# Mutating a nanobody against Paludisphaera acyl carrier protein

The target is acyl carrier protein from Paludisphaera: MIQSKTAANDFDGAMSAVSELIRTVSEKARTKVITPGTLLLEDLALDSLDMVRVVMLIEDRYGVSLDLDVVAEMKSVDDVARSLVQQSRSAA

The starting nanobody, numbered sequentially rather than by an antibody scheme, is: EVQLVESGGGLVQAGGSLRLSCAASGSTVSSYYTGWYRQAPGKQRVVVASINSRGRIYYSNSVKGRFTISRDNAKNTVYLQMNSLKPEDTAVYYCWLMRSVDDLYWGQGTQVTVSS

Structure prediction before any mutation:
Amino acid sequence: MIQSKTAANDFDGAMSAVSELIRTVSEKARTKVITPGTLLLEDLALDSLDMVRVVMLIEDRYGVSLDLDVVAEMKSVDDVARSLVQQSRSAA
Amino acid sequence: EVQLVESGGGLVQAGGSLRLSCAASGSTVSSYYTGWYRQAPGKQRVVVASINSRGRIYYSNSVKGRFTISRDNAKNTVYLQMNSLKPEDTAVYYCWLMRSVDDLYWGQGTQVTVSS
Repeated sequence: MIQSKTAANDFDGAMSAVSELIRTVSEKARTKVITPGTLLLEDLALDSLDMVRVVMLIEDRYGVSLDLDVVAEMKSVDDVARSLVQQSRSAA
Repeated sequence: EVQLVESGGGLVQAGGSLRLSCAASGSTVSSYYTGWYRQAPGKQRVVVASINSRGRIYYSNSVKGRFTISRDNAKNTVYLQMNSLKPEDTAVYYCWLMRSVDDLYWGQGTQVTVSS
């Protein structure tokens, strides 16, 4: 059975994938509208340890390796999505 | 039951060094995400170093070049070597182990205090 995954090769697909994974990690995020400008800490209450959980899910699902130094500088959801797009294209 | 016990904290002058240890039981530390976070009073938790399941090591920018994470799989222990300590490194340091997104553990923490 081929597992259907949200494509992460473009920004819209990556935004959808990241939003889903954030809601898996954070119950607070499940009730919030997530847009590219949504702030990880201020809007979603995701701290550094929560972001490690999000990174783990991304790496496991998409077979990519995210740079934690880049993750530590992320402020908004679009920062995460852009990193996923970049790493998904590089993993080809 | 998984347990993590941190040790090695203390009071040290700025510029000094400390080595933290995290002894694990109930799970191996190999092949899982593990690392250290710190938390100062009234501040958010900040991950300072981690080792992912494939052994790739990451550091926050605030500690890169000063801190070194390592693990000894035979002793089931994770270490954090902290050099060139600064007053802003003052915090309670916790090691953590994540076997899956919902299977995350941390210990009681060890206090590190850096005086100027």

Every structure and outcome here comes from computational prediction, and none has been measured in an experiment.

## Variant 1: Y59F

Tyr59, in the binder's CDR2, has no lasting contact with the target. Changing it to phenylalanine leaves the modelled interaction about as strong as before, so the starting design stays. Phe59 only grazes target Asp69, and the missing hydroxyl appears to contribute little.

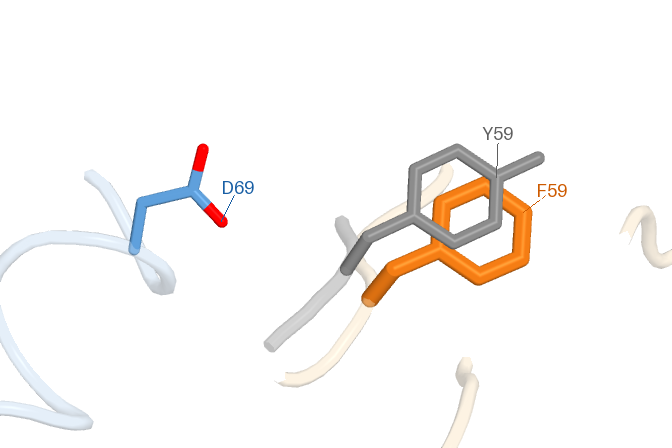
Y59F beside target Asp69, with the old side chain in gray, the new one in orange and the target in blue. Dashes in these pictures mark polar contacts in a single prediction; the text follows the consensus of the predictions, so the two can differ.

## Variant 2: R54N

Binder Arg54, also in CDR2, just brushes target Ser65. With asparagine there, the modelled interaction is essentially unchanged, and the mutation is not kept. The shorter, neutral side chain makes no consistent contact, which suggests that neither arginine's reach nor its charge matters much here.

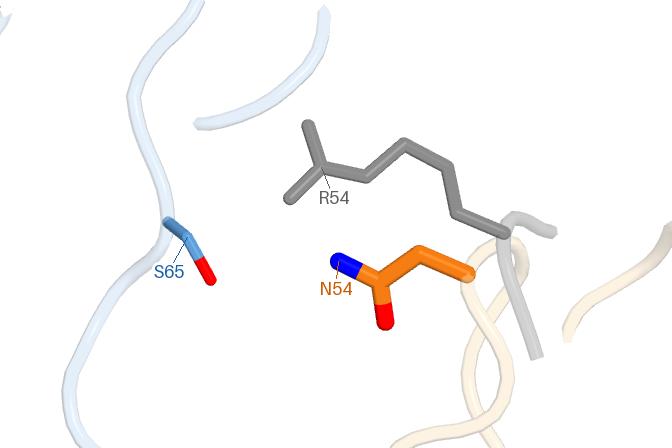
R54N shown with target Ser65.

## Variant 3: S100E

This mutation puts a negative charge in CDR3, where Ser100 lightly touches target Met56. The modelled interaction holds level, so serine stays. Glu100 finds no regular partner, and binder Trp106 loses its packing against target Leu49 at no evident net cost.

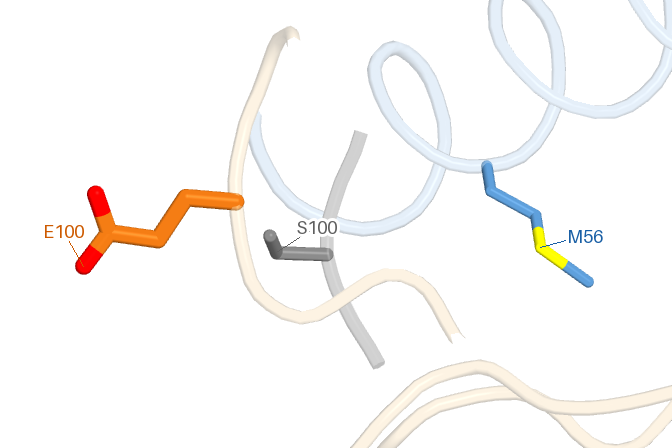
S100E shown with target Met56.

## Variant 4: V101W

Val101 in CDR3 rests against target Arg53 and Leu57, and its backbone hydrogen-bonds to Arg53. Tryptophan makes the modelled interaction far stronger, and this becomes the best design so far.

Trp101 keeps those contacts and also reaches Thr24 and Val25 on another helical stretch of the target. The likely explanation is that the broad indole ring covers surface that valine is too small to span. Elsewhere, binder Tyr33 gives up a hydrogen bond to target Glu59 and settles against Val52 and Leu68, while binder Arg56 gains a salt bridge to target Asp67. Binder Val47 loses contact with target Val52, and binder Asp102 loses its salt bridge to target Arg53.

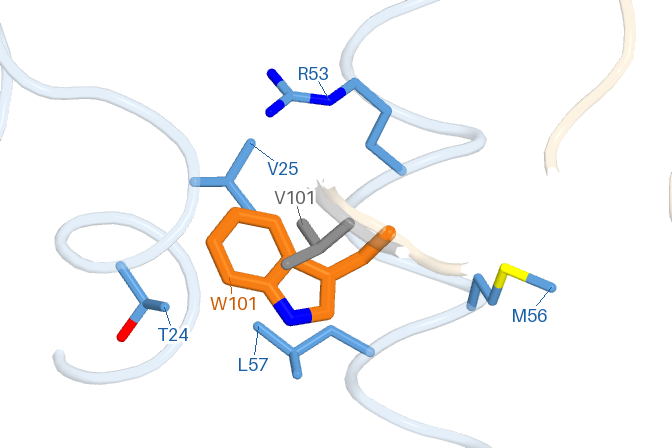
V101W among target Thr24, Val25, Arg53, Met56 and Leu57.

## Variant 5: R54L

In the design carrying Trp101, binder Arg54 still only skims target Ser65. Leucine makes no appreciable difference to the modelled interaction and is not carried forward. It has no persistent target contact, so its hydrophobic side chain presumably finds nothing to bury against.

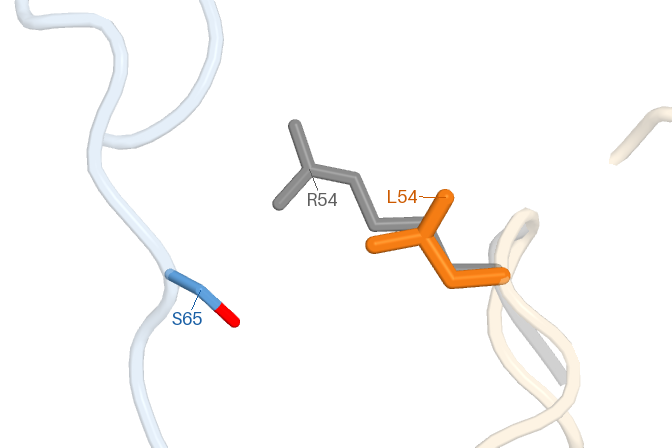
R54L shown with target Ser65.

## Variant 6: N52K

Asn52 in CDR2 makes no stable contact with the target. When it becomes lysine, the modelled interaction gets stronger, and N52K joins V101W in the best design so far.

Lys52 forms a salt bridge with target Glu59 and a hydrogen bond to the backbone of target Leu66. Its length probably delivers a positive charge to partners that asparagine cannot reach. Binder Arg45 also gains a backbone hydrogen bond to target Asp47.

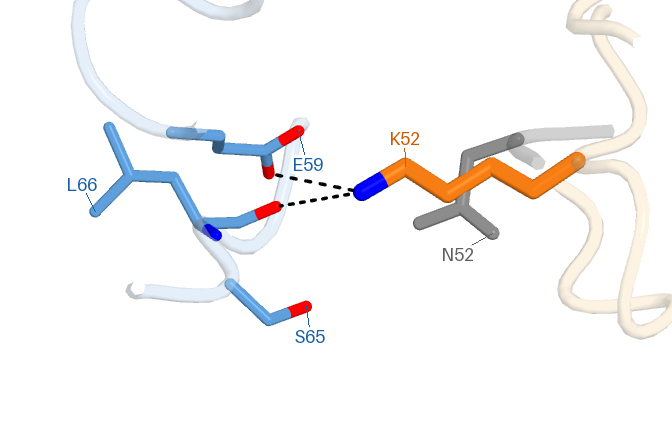
N52K with target Glu59, Ser65 and Leu66.

## Variant 7: W101V

Binder Trp101, which lies against target Thr24, Val25, Arg53 and Leu57, goes back to valine. The modelled interaction becomes much weaker, so tryptophan stays.

Val101 retains the contacts with Arg53 and Leu57, including the backbone hydrogen bond, but no longer reaches Thr24 or Val25. Binder Leu104 also comes away from target Arg53. The reversal supports the idea that the ring's extra coverage matters, even with Lys52 present.

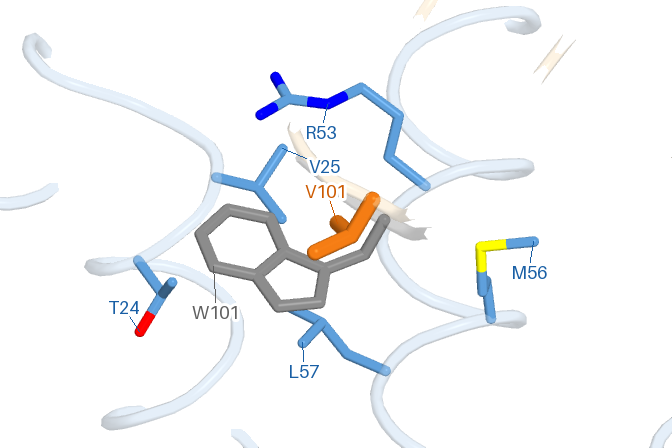
W101V among target Thr24, Val25, Arg53, Met56 and Leu57.

## Variant 8: W101S

Serine now replaces the same tryptophan, which spans those four target residues. The result is a weaker modelled interaction, and Trp101 is again retained.

Ser101 touches target Met56, Leu57 and Asp60 and hydrogen-bonds to Asp60, but the contacts with Thr24, Val25 and Arg53 are gone. The new polar contact may partly compensate, which could explain why the drop is smaller than with valine.

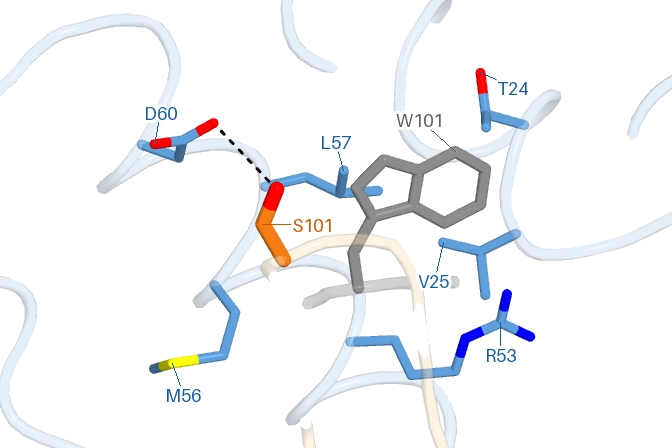
W101S with target Thr24, Val25, Arg53, Met56, Leu57 and Asp60.

## Variant 9: Y58D

Tyr58 in CDR2 lies across target Leu68, Asp69 and Ala72. Aspartate weakens the modelled interaction and is dropped.

Of those three contacts, Asp58 keeps only Leu68, and it places a negative charge near target Asp67. Lost packing and repulsion probably both contribute. Binder Val47 picks up contacts with target Val52 and Leu68, but they do not make up the difference.

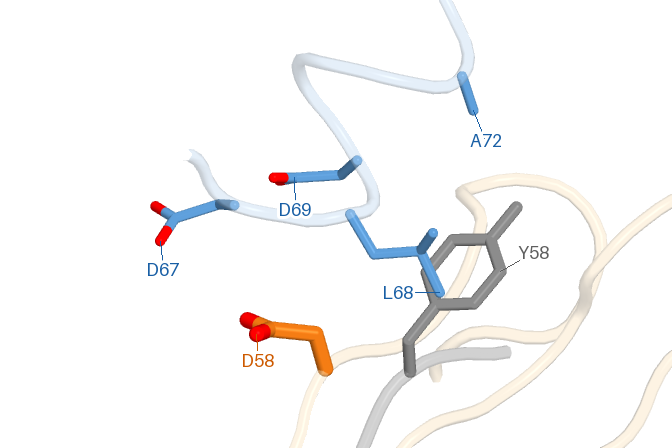
Y58D with target Asp67, Leu68, Asp69 and Ala72.

## Variant 10: R54N

This mutation is repeated with Trp101 and Lys52 in place, where binder Arg54 has no regular target contact. The modelled interaction is neither stronger nor weaker, and arginine stays. Asn54 finds no partner either, as expected for a position at the fringe of the interface.

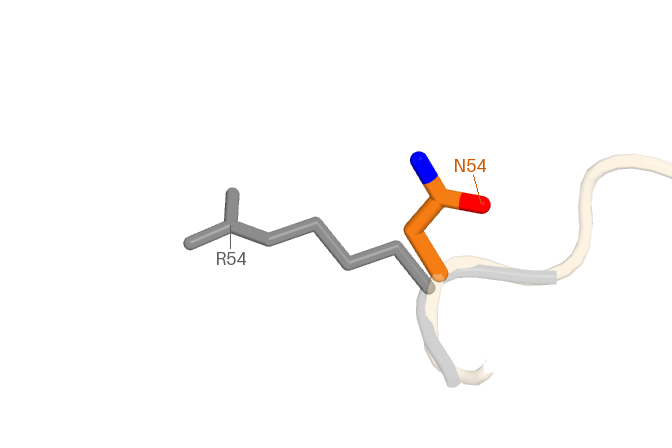
R54N, with no target residue near enough to be drawn.

## Variant 11: S100N

Binder Ser100, still in glancing contact with target Met56, becomes asparagine. There is no real change in the modelled interaction, so the mutation is left behind. Asn100 touches Met56 just as lightly, and the loss of binder Arg45's backbone hydrogen bond to target Asp47 seems to matter little.

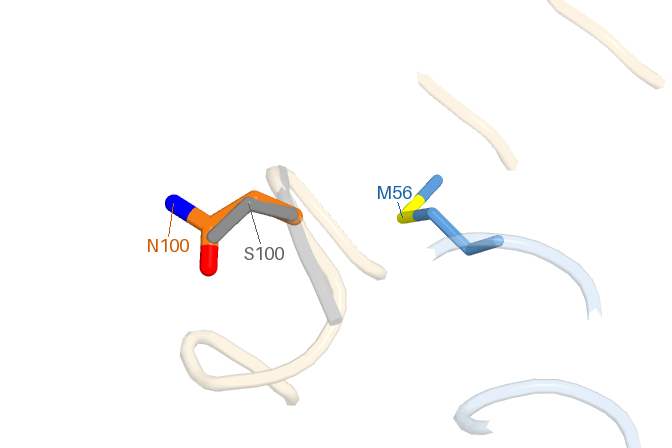
S100N shown with target Met56.

## Variant 12: Y33S

Tyr33 in CDR1 sits against target Val52 in the best design so far. Cutting it down to serine leaves the modelled interaction roughly the same, and tyrosine stays.

Ser33 merely grazes target Met56, and binder Arg45 again loses its backbone bond to target Asp47. The ring appears dispensable despite touching the target, although the contacts do not show why.

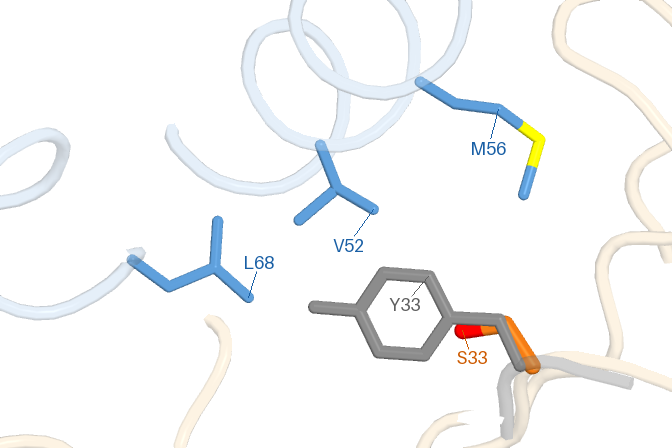
Y33S with target Val52, Met56 and Leu68.

## Variant 13: Y58Q

Glutamine replaces binder Tyr58, whose ring covers target Leu68, Asp69 and Ala72. The modelled interaction gets weaker, and the mutation is not kept.

Gln58 touches target Leu68 and hydrogen-bonds to Asp67 and the backbone of Leu66. Binder Val47 gains contacts with target Val52 and Leu68, while binder Arg45 loses its backbone bond to Asp47. The new bonds apparently do not repay the lost ring packing. Since glutamine is neutral, charge repulsion cannot be the whole story at this position.

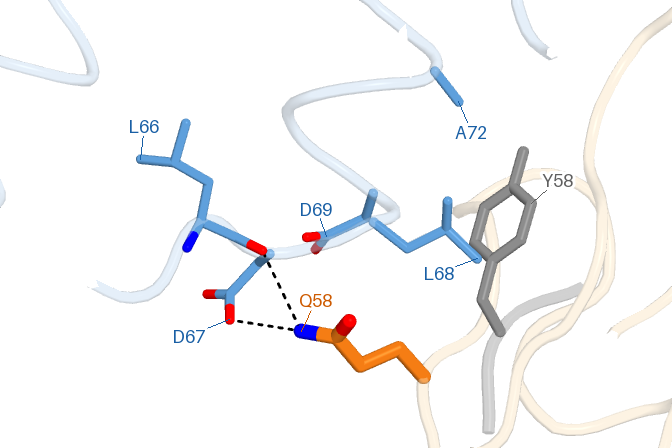
Y58Q with target Leu66, Asp67, Leu68, Asp69 and Ala72.

## Variant 14: Y58T

The same tyrosine, with its three target contacts, changes to the small, branched threonine. This variant has a weaker modelled interaction, so the best design so far stands.

Thr58 contacts only target Leu68. Binder Val47 gains target Val52, and the backbone bond from binder Arg45 to target Asp47 disappears. As with aspartate and glutamine, losing contact with target Asp69 and Ala72 is a plausible cause.

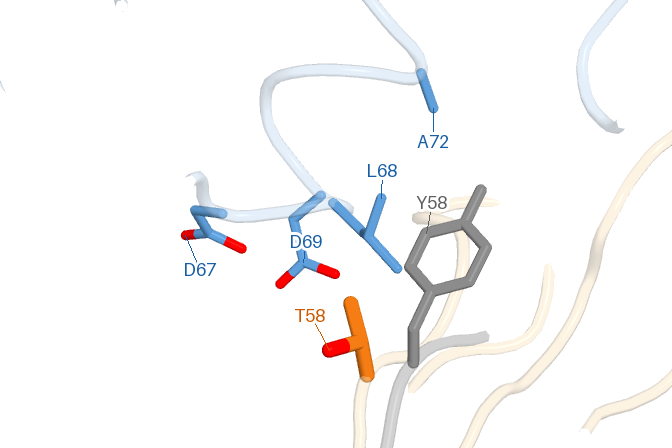
Y58T with target Asp67, Leu68, Asp69 and Ala72.

## Variant 15: Y58G

Glycine removes the side chain that binder Tyr58 lays over target Leu68, Asp69 and Ala72. The modelled interaction strengthens, and Y58G is added to the best design so far.

Gly58 itself only brushes Leu68 and Asp69, but its neighbours gain backbone hydrogen bonds: binder Tyr59 to target Asp69, and binder Asn61 to target Glu73. Glycine's small size or flexibility may let this stretch of backbone fit against the target, more than repaying the lost ring. Aspartate, glutamine and threonine gain neither bond. Binder Val47 also regains target Val52, but it does so in those three variants too, so that is unlikely to be decisive.

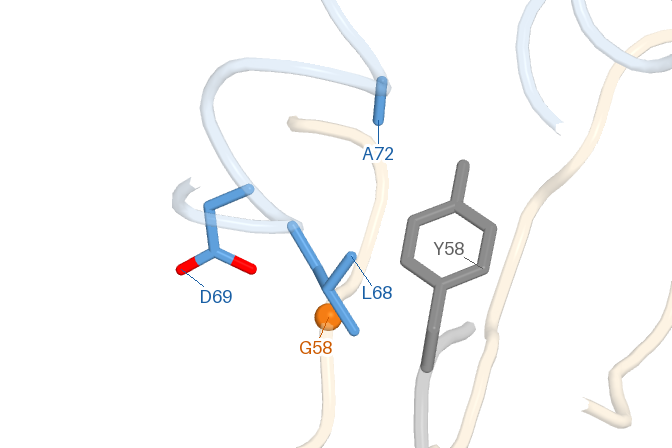
Y58G with target Leu68, Asp69 and Ala72.

## Variant 16: G58L

Binder Gly58, in light contact with target Leu68 and Asp69, becomes leucine. Compared with the glycine design, the modelled interaction is weaker, so glycine stays.

Leu58 presses against both target residues, but the backbone bonds from binder Tyr59 and Asn61 are lost, with Asn61 making a different hydrogen bond to target Glu73. This fits the idea that a side chain here obstructs backbone contacts worth more than its own packing.

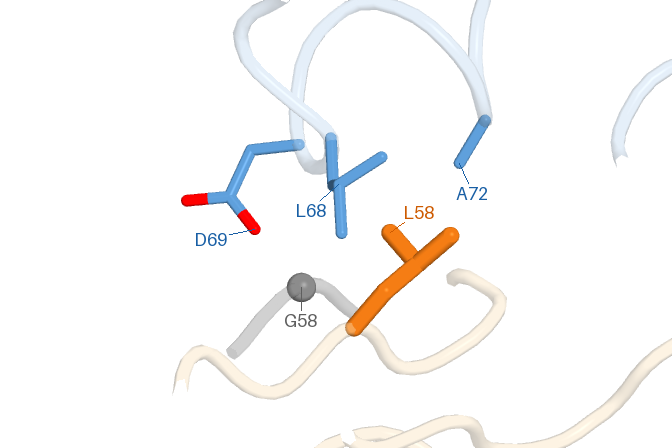
G58L with target Leu68, Asp69 and Ala72.

## Variant 17: L104F

Leu104 in CDR3 touches target Leu49 and Arg53. With phenylalanine, the modelled interaction stays about level, and leucine is retained.

Phe104 keeps only the Arg53 contact. Target Leu68 gains contact with binder Val47 and loses it with Tyr33, while binder Arg56 forms a salt bridge to target Asp67. Binder Tyr59's backbone now bonds to the backbone of target Asp69, and binder Asn61 loses its backbone bond to Glu73. These gains and losses may simply cancel.

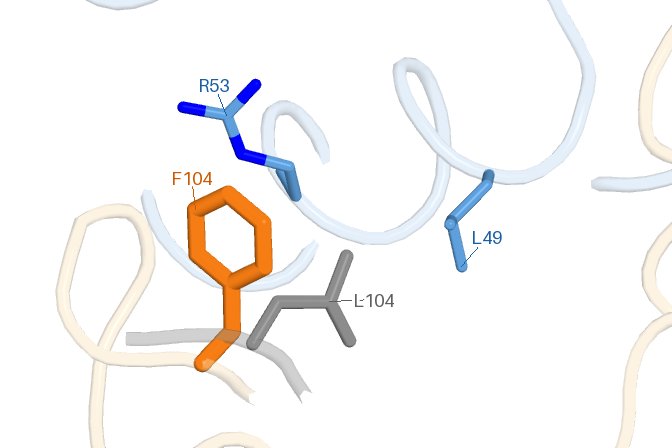
L104F with target Leu49 and Arg53.

## The final design and what this target wants

The best design overall is variant 15, which carries N52K, Y58G and V101W: EVQLVESGGGLVQAGGSLRLSCAASGSTVSSYYTGWYRQAPGKQRVVVASIKSRGRIGYSNSVKGRFTISRDNAKNTVYLQMNSLKPEDTAVYYCWLMRSWDDLYWGQGTQVTVSS

Its modelled interaction is far stronger than that of the starting nanobody, and its interface is predicted with confidence.

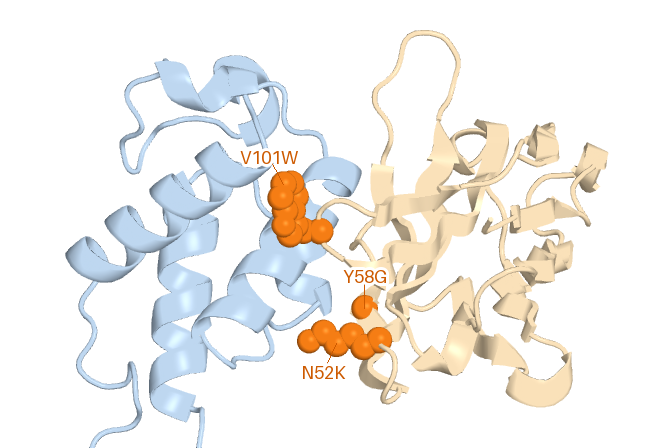
The final complex, with the target in pale blue, the binder in pale orange and the side chains that differ from the start as orange spheres.

The predictions favor a hydrophobic binder face over the target's helical Leu49, Val52 and Met56, supplied by Tyr37, Val47, Trp96, Met98, Leu104 and Trp106. Most of these are never mutated, so their importance is inferred from contacts. The clearest preference is for a large aromatic side chain at binder position 101, where tryptophan extends from target Arg53 and Leu57 to Thr24 and Val25.

Around that core, the models favor positive charges that reach the target's acidic residues. Binder Lys52 pairs with target Glu59, alongside the original salt bridges from binder Arg45 to Asp47 and Asp50 and from binder Lys64 to Asp69. At binder position 58 they favor glycine, apparently because it lets the nearby backbone hydrogen-bond to target Asp69 and Glu73.

The predictions argue against small side chains at 101 and against aspartate, glutamine, threonine or leucine at 58. The substitutions tried at binder positions 33, 54, 59, 100 and 104 make little difference to the modelled interaction.